User: The target is dihydroneopterin aldolase from Thermoprotei: MTDRAAKYFTTKATERDRAVFEAGLALGMVVHQFTGIPLRSNEDAEMLERLIERSILSQPYRTRAKVAIKRRFDHKPEDPYDYSTLKTSDLDVLVEVRYGRFVVRARLRRVEELDFNLAYIEDIEEV

The starting minibinder is: GRYKVFARRLDAYGSDRREADVPEEVAASAEALKAHFLPEAPDAELLDETSTGSYLFESDAGTFYLFVVLRR

Folding the sequences together gives this model.
Amino acid sequence: MTDRAAKYFTTKATERDRAVFEAGLALGMVVHQFTGIPLRSNEDAEMLERLIERSILSQPYRTRAKVAIKRRFDHKPEDPYDYSTLKTSDLDVLVEVRYGRFVVRARLRRVEELDFNLAYIEDIEEV
Amino acid sequence: GRYKVFARRLDAYGSDRREADVPEEVAASAEALKAHFLPEAPDAELLDETSTGSYLFESDAGTFYLFVVLRR
């Protein structure tokens, strides 16, 4: 695969480094672009899950995306002015990136014991 | 107007975020929303719609437009 952007990266950055970097960018993009969107139903949340997955996969090197929104609605809101917004703590995002011979799986999720929304590298494989 | 619409354009580097108050005829359908908010993207296609008034469009360039209709 010819990567026209490769010349801008230091020669010290390996393909493994690039795969990790791209995985991190993907998770950051999700938080940046999608938090704050109004949600009123499980149907809205499901639409957003598919949208976020498509958005991730529209960029290079991103080979798999799974998104779950951990916000549940019991029924449609009775008051049209009473709505929730998507928060980072609602997200469980898995991204796989392949660059060269490396596949990186990264995840963003709420880690309750840390009281923190953690983005981390779950696995790195050489293929 | 009587309806508030949160509108987002989503692409690789970010989003164009806005809120607009619109009359009922603009909020009434996906086609009316598209005509009002996306006059420069007539080829945008409706990908999904929810019963609570969220509408998702995509243009040929892989750009997504989300409208969330609030207020009745």

Advisor: However plausible, the structures and binding effects that follow are computed, not measured.

User: What happens to affinity when A to K at position 12 and T to Y at position 50 enter the binder?

Advisor: Predicted affinity falls sharply, and no reliable complex emerges. Binder T50 lies against target E43 and M47 and hydrogen bonds to D44, a niche that may be too tight for tyrosine, though either mutation could be responsible. The starting design remains the current lead.

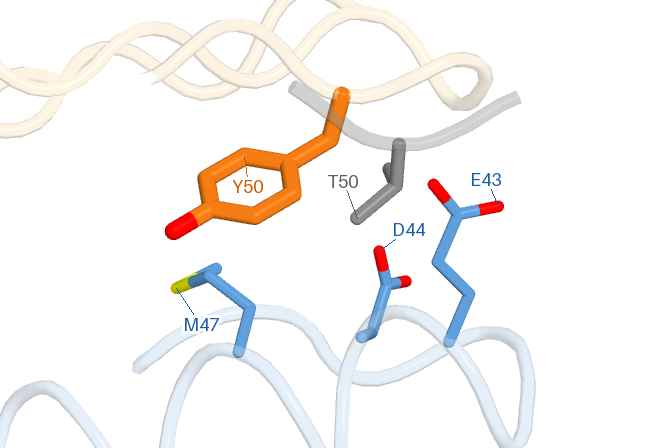
T to Y at position 50 beside target E43, D44 and M47, with the old side chain gray, the new orange and target residues blue. These views use one predicted model apiece and draw its polar contacts as dashes; some don't hold up in repeat predictions, and the text doesn't count them.

User: With R to F at position 18 and E to Q at position 58, what happens to binding?

Advisor: Predicted binding increases, making this the current lead. Neither position touches the target consistently, before or after, so the cause is unclear, although the backbone of binder A12 gains a hydrogen bond to target Q59.

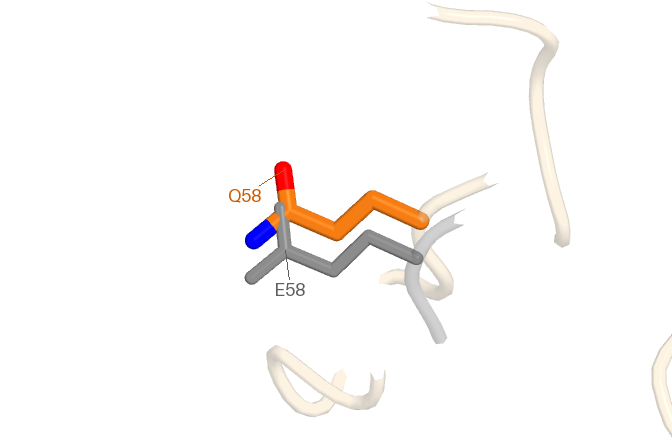
E to Q at position 58, with no target residue near enough to draw.

User: Do V to A at position 68 and L to I at position 70 improve binding, or are they a liability?

Advisor: Neither; they are predicted to be about neutral and are not kept. Alanine still reaches target P38, while isoleucine holds target Y83 but lets go of R40.

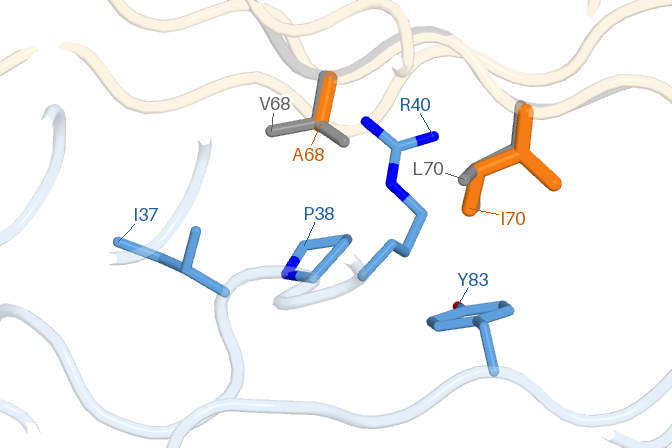
L to I at position 70 and V to A at position 68, near target P38, R40 and Y83.

User: Describe the change in affinity from F to D at position 6, D to I at position 48 and Y to L at position 55.

Advisor: Predicted affinity falls steeply, with no dependable binding mode. Binder F6 rests on target P38 and Y83, where a charged aspartate probably fits poorly. The other mutations, near target M47, may contribute.

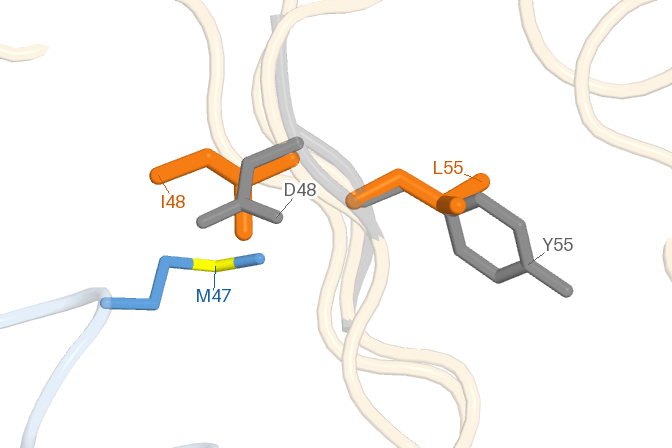
D to I at position 48 and Y to L at position 55, overlaid on the earlier pose near target M47.

User: Is the interaction likely to be reinforced by T to D at position 52, F to H at position 64 and V to A at position 68?

Advisor: No, it is predicted to be badly undermined. In the binder's loop, T52 hydrogen bonds to target D44; aspartate loses that bond and sits near the acidic E43 and D44, suggesting repulsion. Histidine also gives up target R54, while alanine keeps P38.

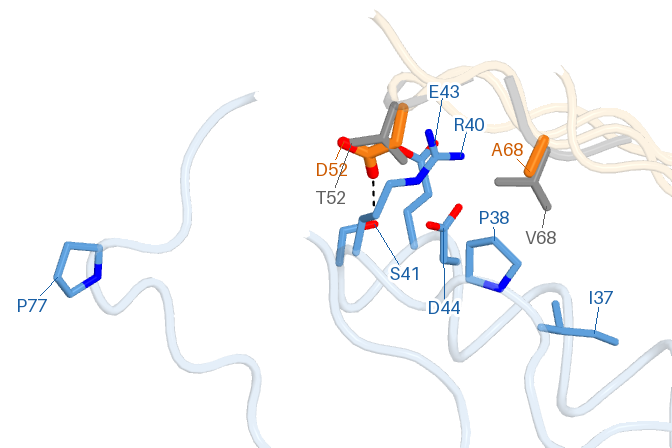
T to D at position 52 and V to A at position 68, near target P38, E43 and D44.

User: What happens to affinity with F to L at position 6, L to Y at position 56, L to V at position 66 and L to I at position 70?

Advisor: Modelled affinity drops a long way. Binder positions 6 and 56 keep their partners, but the shorter V66 loses target I37, and I70 trades target R40 for P80 and Y81. Thinner hydrophobic packing may matter, though no mutation is isolated.

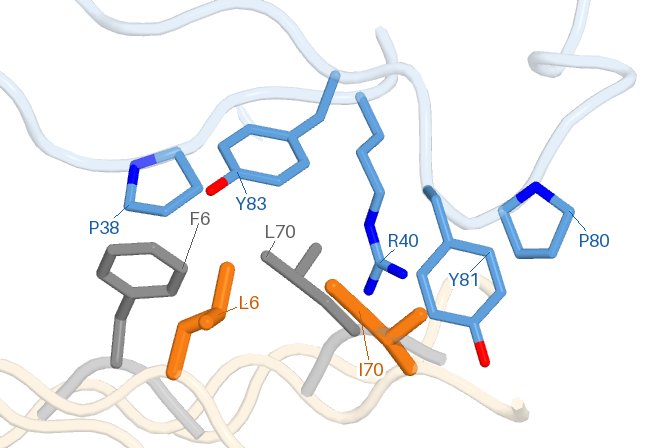
L to I at position 70 and F to L at position 6, near target P38, P80, Y81 and Y83.

User: Suppose the step is S to T at position 15, E to V at position 49 and S to H at position 51. What happens to binding?

Advisor: Predicted binding stays put, as does the current lead. Threonine adds a hydrogen bond to target Q33, valine remains peripheral, and histidine preserves serine's bonds to target E43.

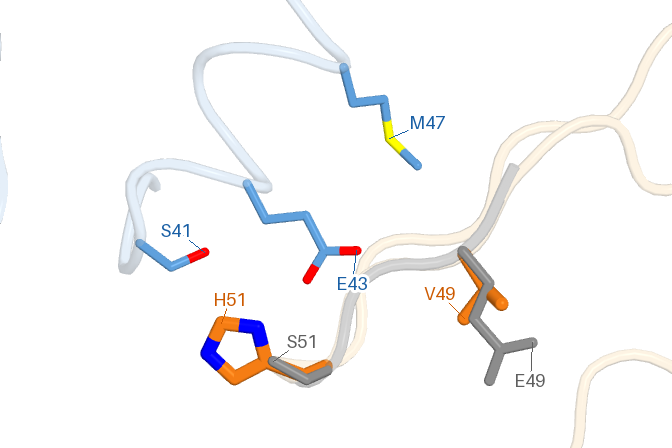
S to H at position 51 and E to V at position 49, near target S41, E43 and M47.

User: Do R to H at position 17, S to R at position 54 and F to W at position 64 help or hurt?

Advisor: They are a major predicted liability, leaving the binder without a credible placement. Its small S54 hydrogen bonds to target R40 and D44, and arginine may crowd that site. Binder R17's bond to target H32 and F64's packing on target L51 and R54 are also at stake.

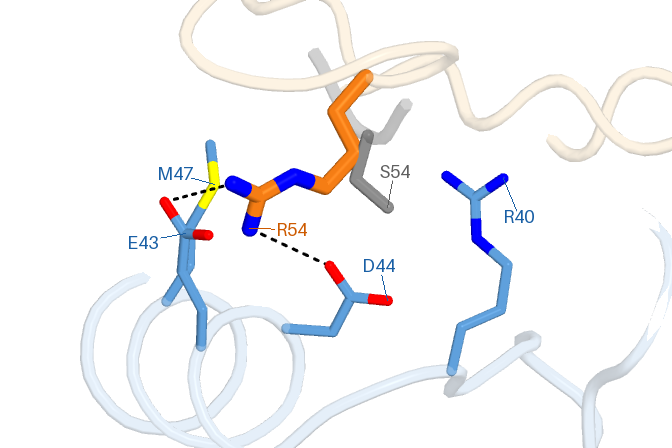
S to R at position 54, near target R40, D44 and M47.

User: Describe the effect of L to N at position 10, G to H at position 14, T to G at position 50 and L to A at position 56.

Advisor: Predicted affinity plunges, and docking becomes uncertain. Binder L10, T50 and L56 together cover target F34, M47 and L51, so smaller or more polar replacements probably leave this greasy surface exposed.

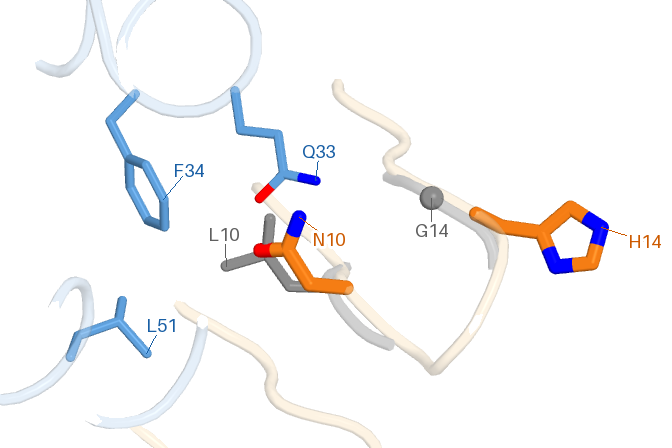
L to N at position 10 and G to H at position 14, overlaid on the earlier pose near target Q33, F34 and L51.

User: Are R to Q at position 17, T to N at position 50, S to R at position 54 and R to Y at position 71 likely to reinforce the interaction?

Advisor: No, it is expected to be much weaker. Asparagine keeps threonine's contacts, arginine forms a salt bridge with target D44, and tyrosine meets target P80 and Y81. However, glutamine loses target H32, and binder T52 and L56 shed contacts, again consistent with crowding at position 54.

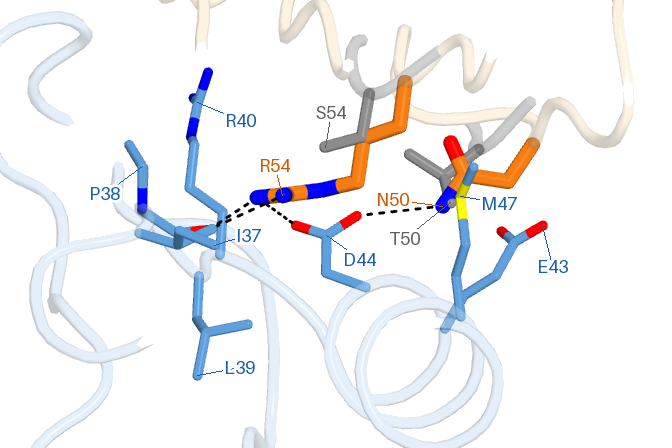
S to R at position 54 and T to N at position 50, near target P38, D44 and M47.

User: How does affinity respond to A to T at position 12, E to N at position 49 and R to V at position 72?

Advisor: Computed affinity falls. Binder position 12 retains its backbone bond to target Q59 and the others only graze the target, so the contacts do not explain it.

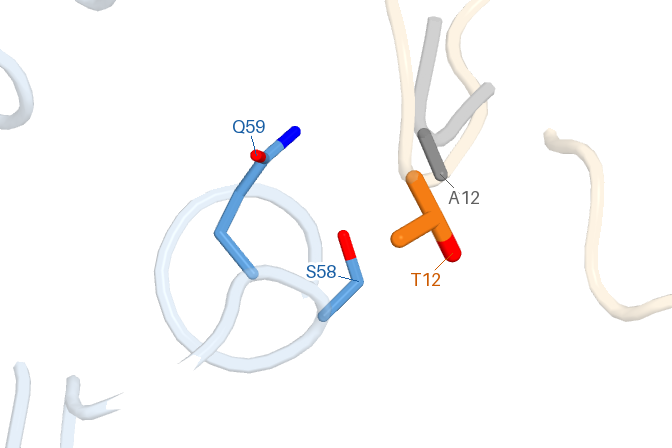
A to T at position 12, near target S58 and Q59.

User: What happens to binding with A to S at position 12, L to E at position 47 and D to N at position 48?

Advisor: Predicted binding increases, and this becomes the current lead. Where leucine only brushes target R54, glutamate forms a salt bridge, a plausible source of the gain. Binder position 12 switches its backbone bond from target Q59 to Q33, and asparagine stays on target M47. The whole binder also shifts, making credit hard to assign.

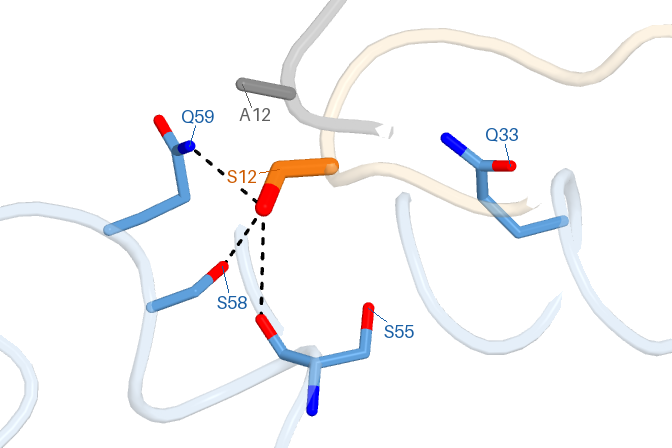
A to S at position 12 near target Q33 and Q59, with the old binder overlaid on the new pose.

User: Are R to L at position 8, S to A at position 12, S to D at position 15 and N to D at position 48 an improvement or a liability?

Advisor: They improve predicted binding and are carried forward. Leucine exchanges arginine's bonds to the target backbone for packing on Q33, F34 and L51, a largely nonpolar patch. The restored binder D48 pairs with target R50, and binder D15 settles against target Q33. Together these may outweigh the backbone bond lost at position 12.

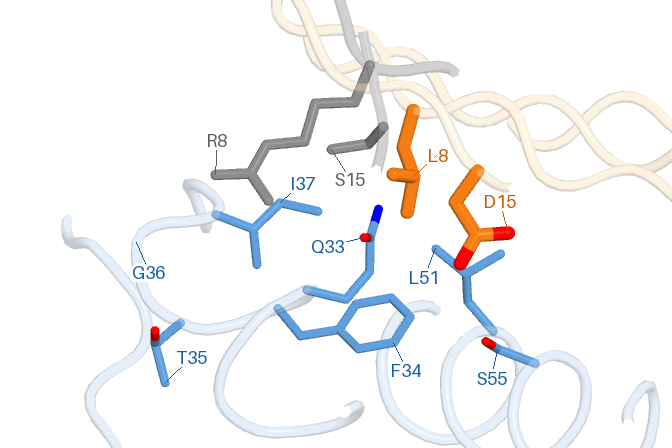
R to L at position 8 and S to D at position 15, near target Q33, F34 and L51.

User: Describe how affinity changes with F to M at position 6, D to L at position 15 and L to Y at position 56.

Advisor: Predicted affinity falls heavily. Methionine loses target Y83, while leucine keeps Q33. Tyrosine reaches beyond target M47 to L51 and R54, but binder Y65 comes off target I37, M47 and L48, perhaps displaced by the new ring.

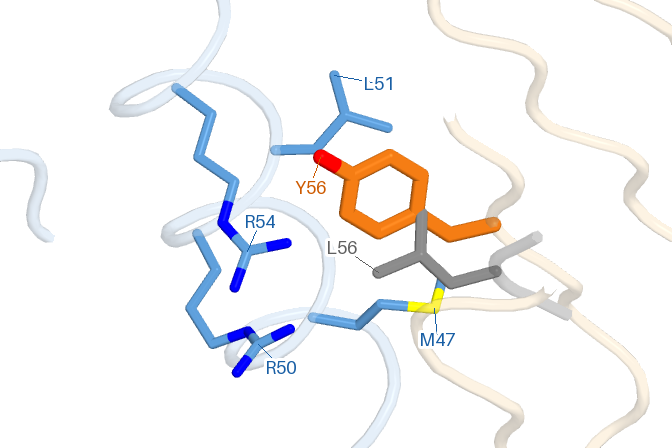
L to Y at position 56, near target M47, L51 and R54.

User: Is the interaction likely to gain from L to R at position 8, R to V at position 17, E to R at position 47 and T to I at position 50?

Advisor: No, it is predicted to suffer greatly, with no trustworthy complex. Binder E47 pairs with target R50 and R54, so reversing its charge probably brings repulsion. The other mutations remove binder L8's nonpolar packing and the hydrogen-bonding side chains of R17 and T50.

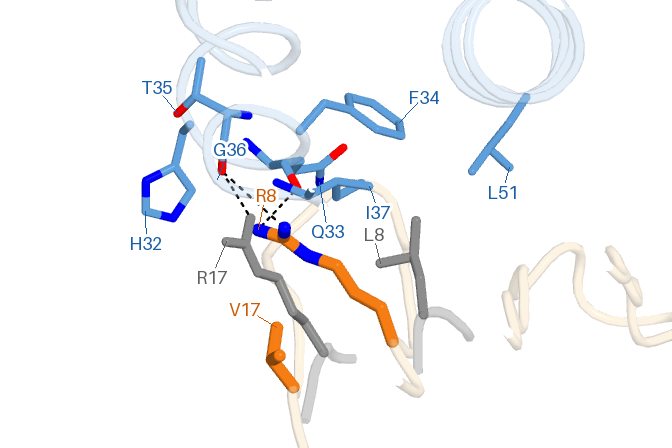
L to R at position 8 and R to V at position 17, near target Q33, F34, T35 and L51.

User: What happens to affinity with L to A at position 8, S to D at position 51, V to K at position 68 and L to P at position 70?

Advisor: Modelled affinity falls. Alanine loses target Q33, F34 and L51, and aspartate forms a salt bridge with target K76 but forfeits the bonds to E43. A new backbone bond from lysine to target R40 apparently cannot compensate. Proline keeps leucine's contacts.

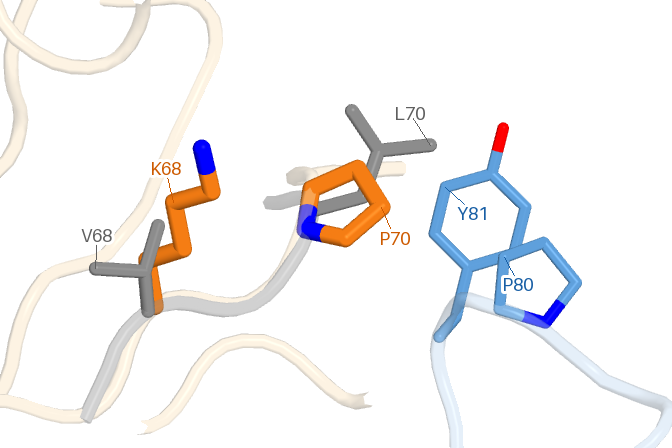
L to P at position 70 and V to K at position 68, with target P80 and Y81.

User: Given E to W at position 47 and L to Q at position 70, what happens to binding?

Advisor: Predicted binding decreases. Tryptophan lies against target R50 and R54 but cannot offset their charge as glutamate does, which may be the cost. Glutamine also moves from target P80 and Y81 to P38 and Y83.

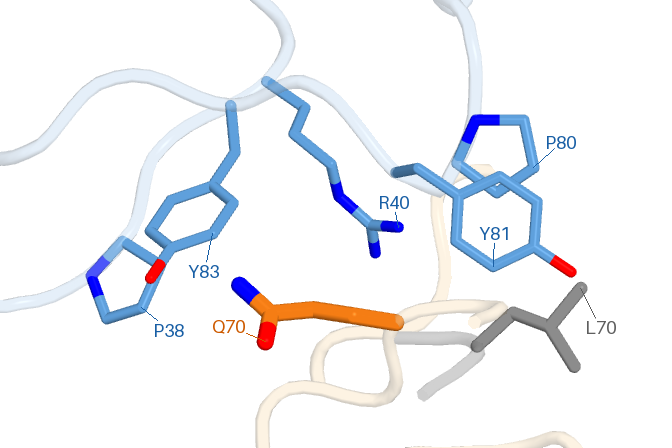
L to Q at position 70, near target P38, P80, Y81 and Y83.

User: Which design is best overall?

Advisor: The lead from step 13 is predicted to bind far better than the start. It carries R to L at position 8, S to D at position 15, R to F at position 18, L to E at position 47 and E to Q at position 58: GRYKVFALRLDAYGDDRFEADVPEEVAASAEALKAHFLPEAPDAELEDETSTGSYLFQSDAGTFYLFVVLRR

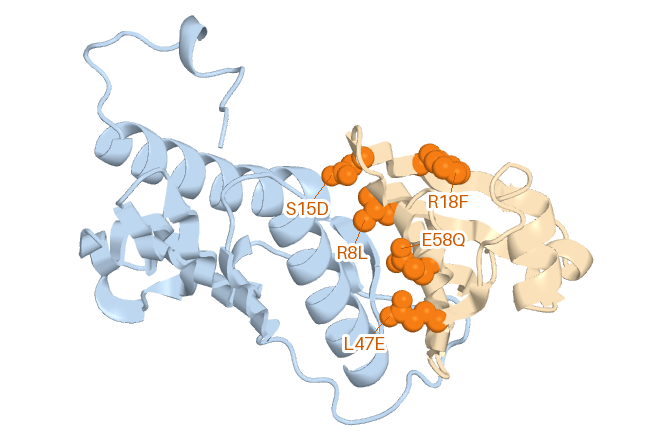
The final complex, with the target pale blue, the binder pale orange and side chains that differ from the start as orange spheres.

User: What does this target want from a binder?

Advisor: The predictions favor a sheet with a hydrophobic face. Binder L8, L10, L56 and Y65 cover the target patch around F34, I37, M47 and L51, while the binder's aromatic F6 and F67 meet target P38 and Y83.

They also favor small hydroxyl side chains at binder positions 50, 52 and 54 to hydrogen bond with target D44, and acids at 47 and 48 facing the target's basic R50 and R54. Binder R17 adds bonds to the target backbone.

Because mutations come in groups, the warnings are inferences: avoid bulk at binder positions 50, 54 and 56, negative charge at 52, positive charge at 47, and losing the ring at 6 or the leucines at 8 and 10.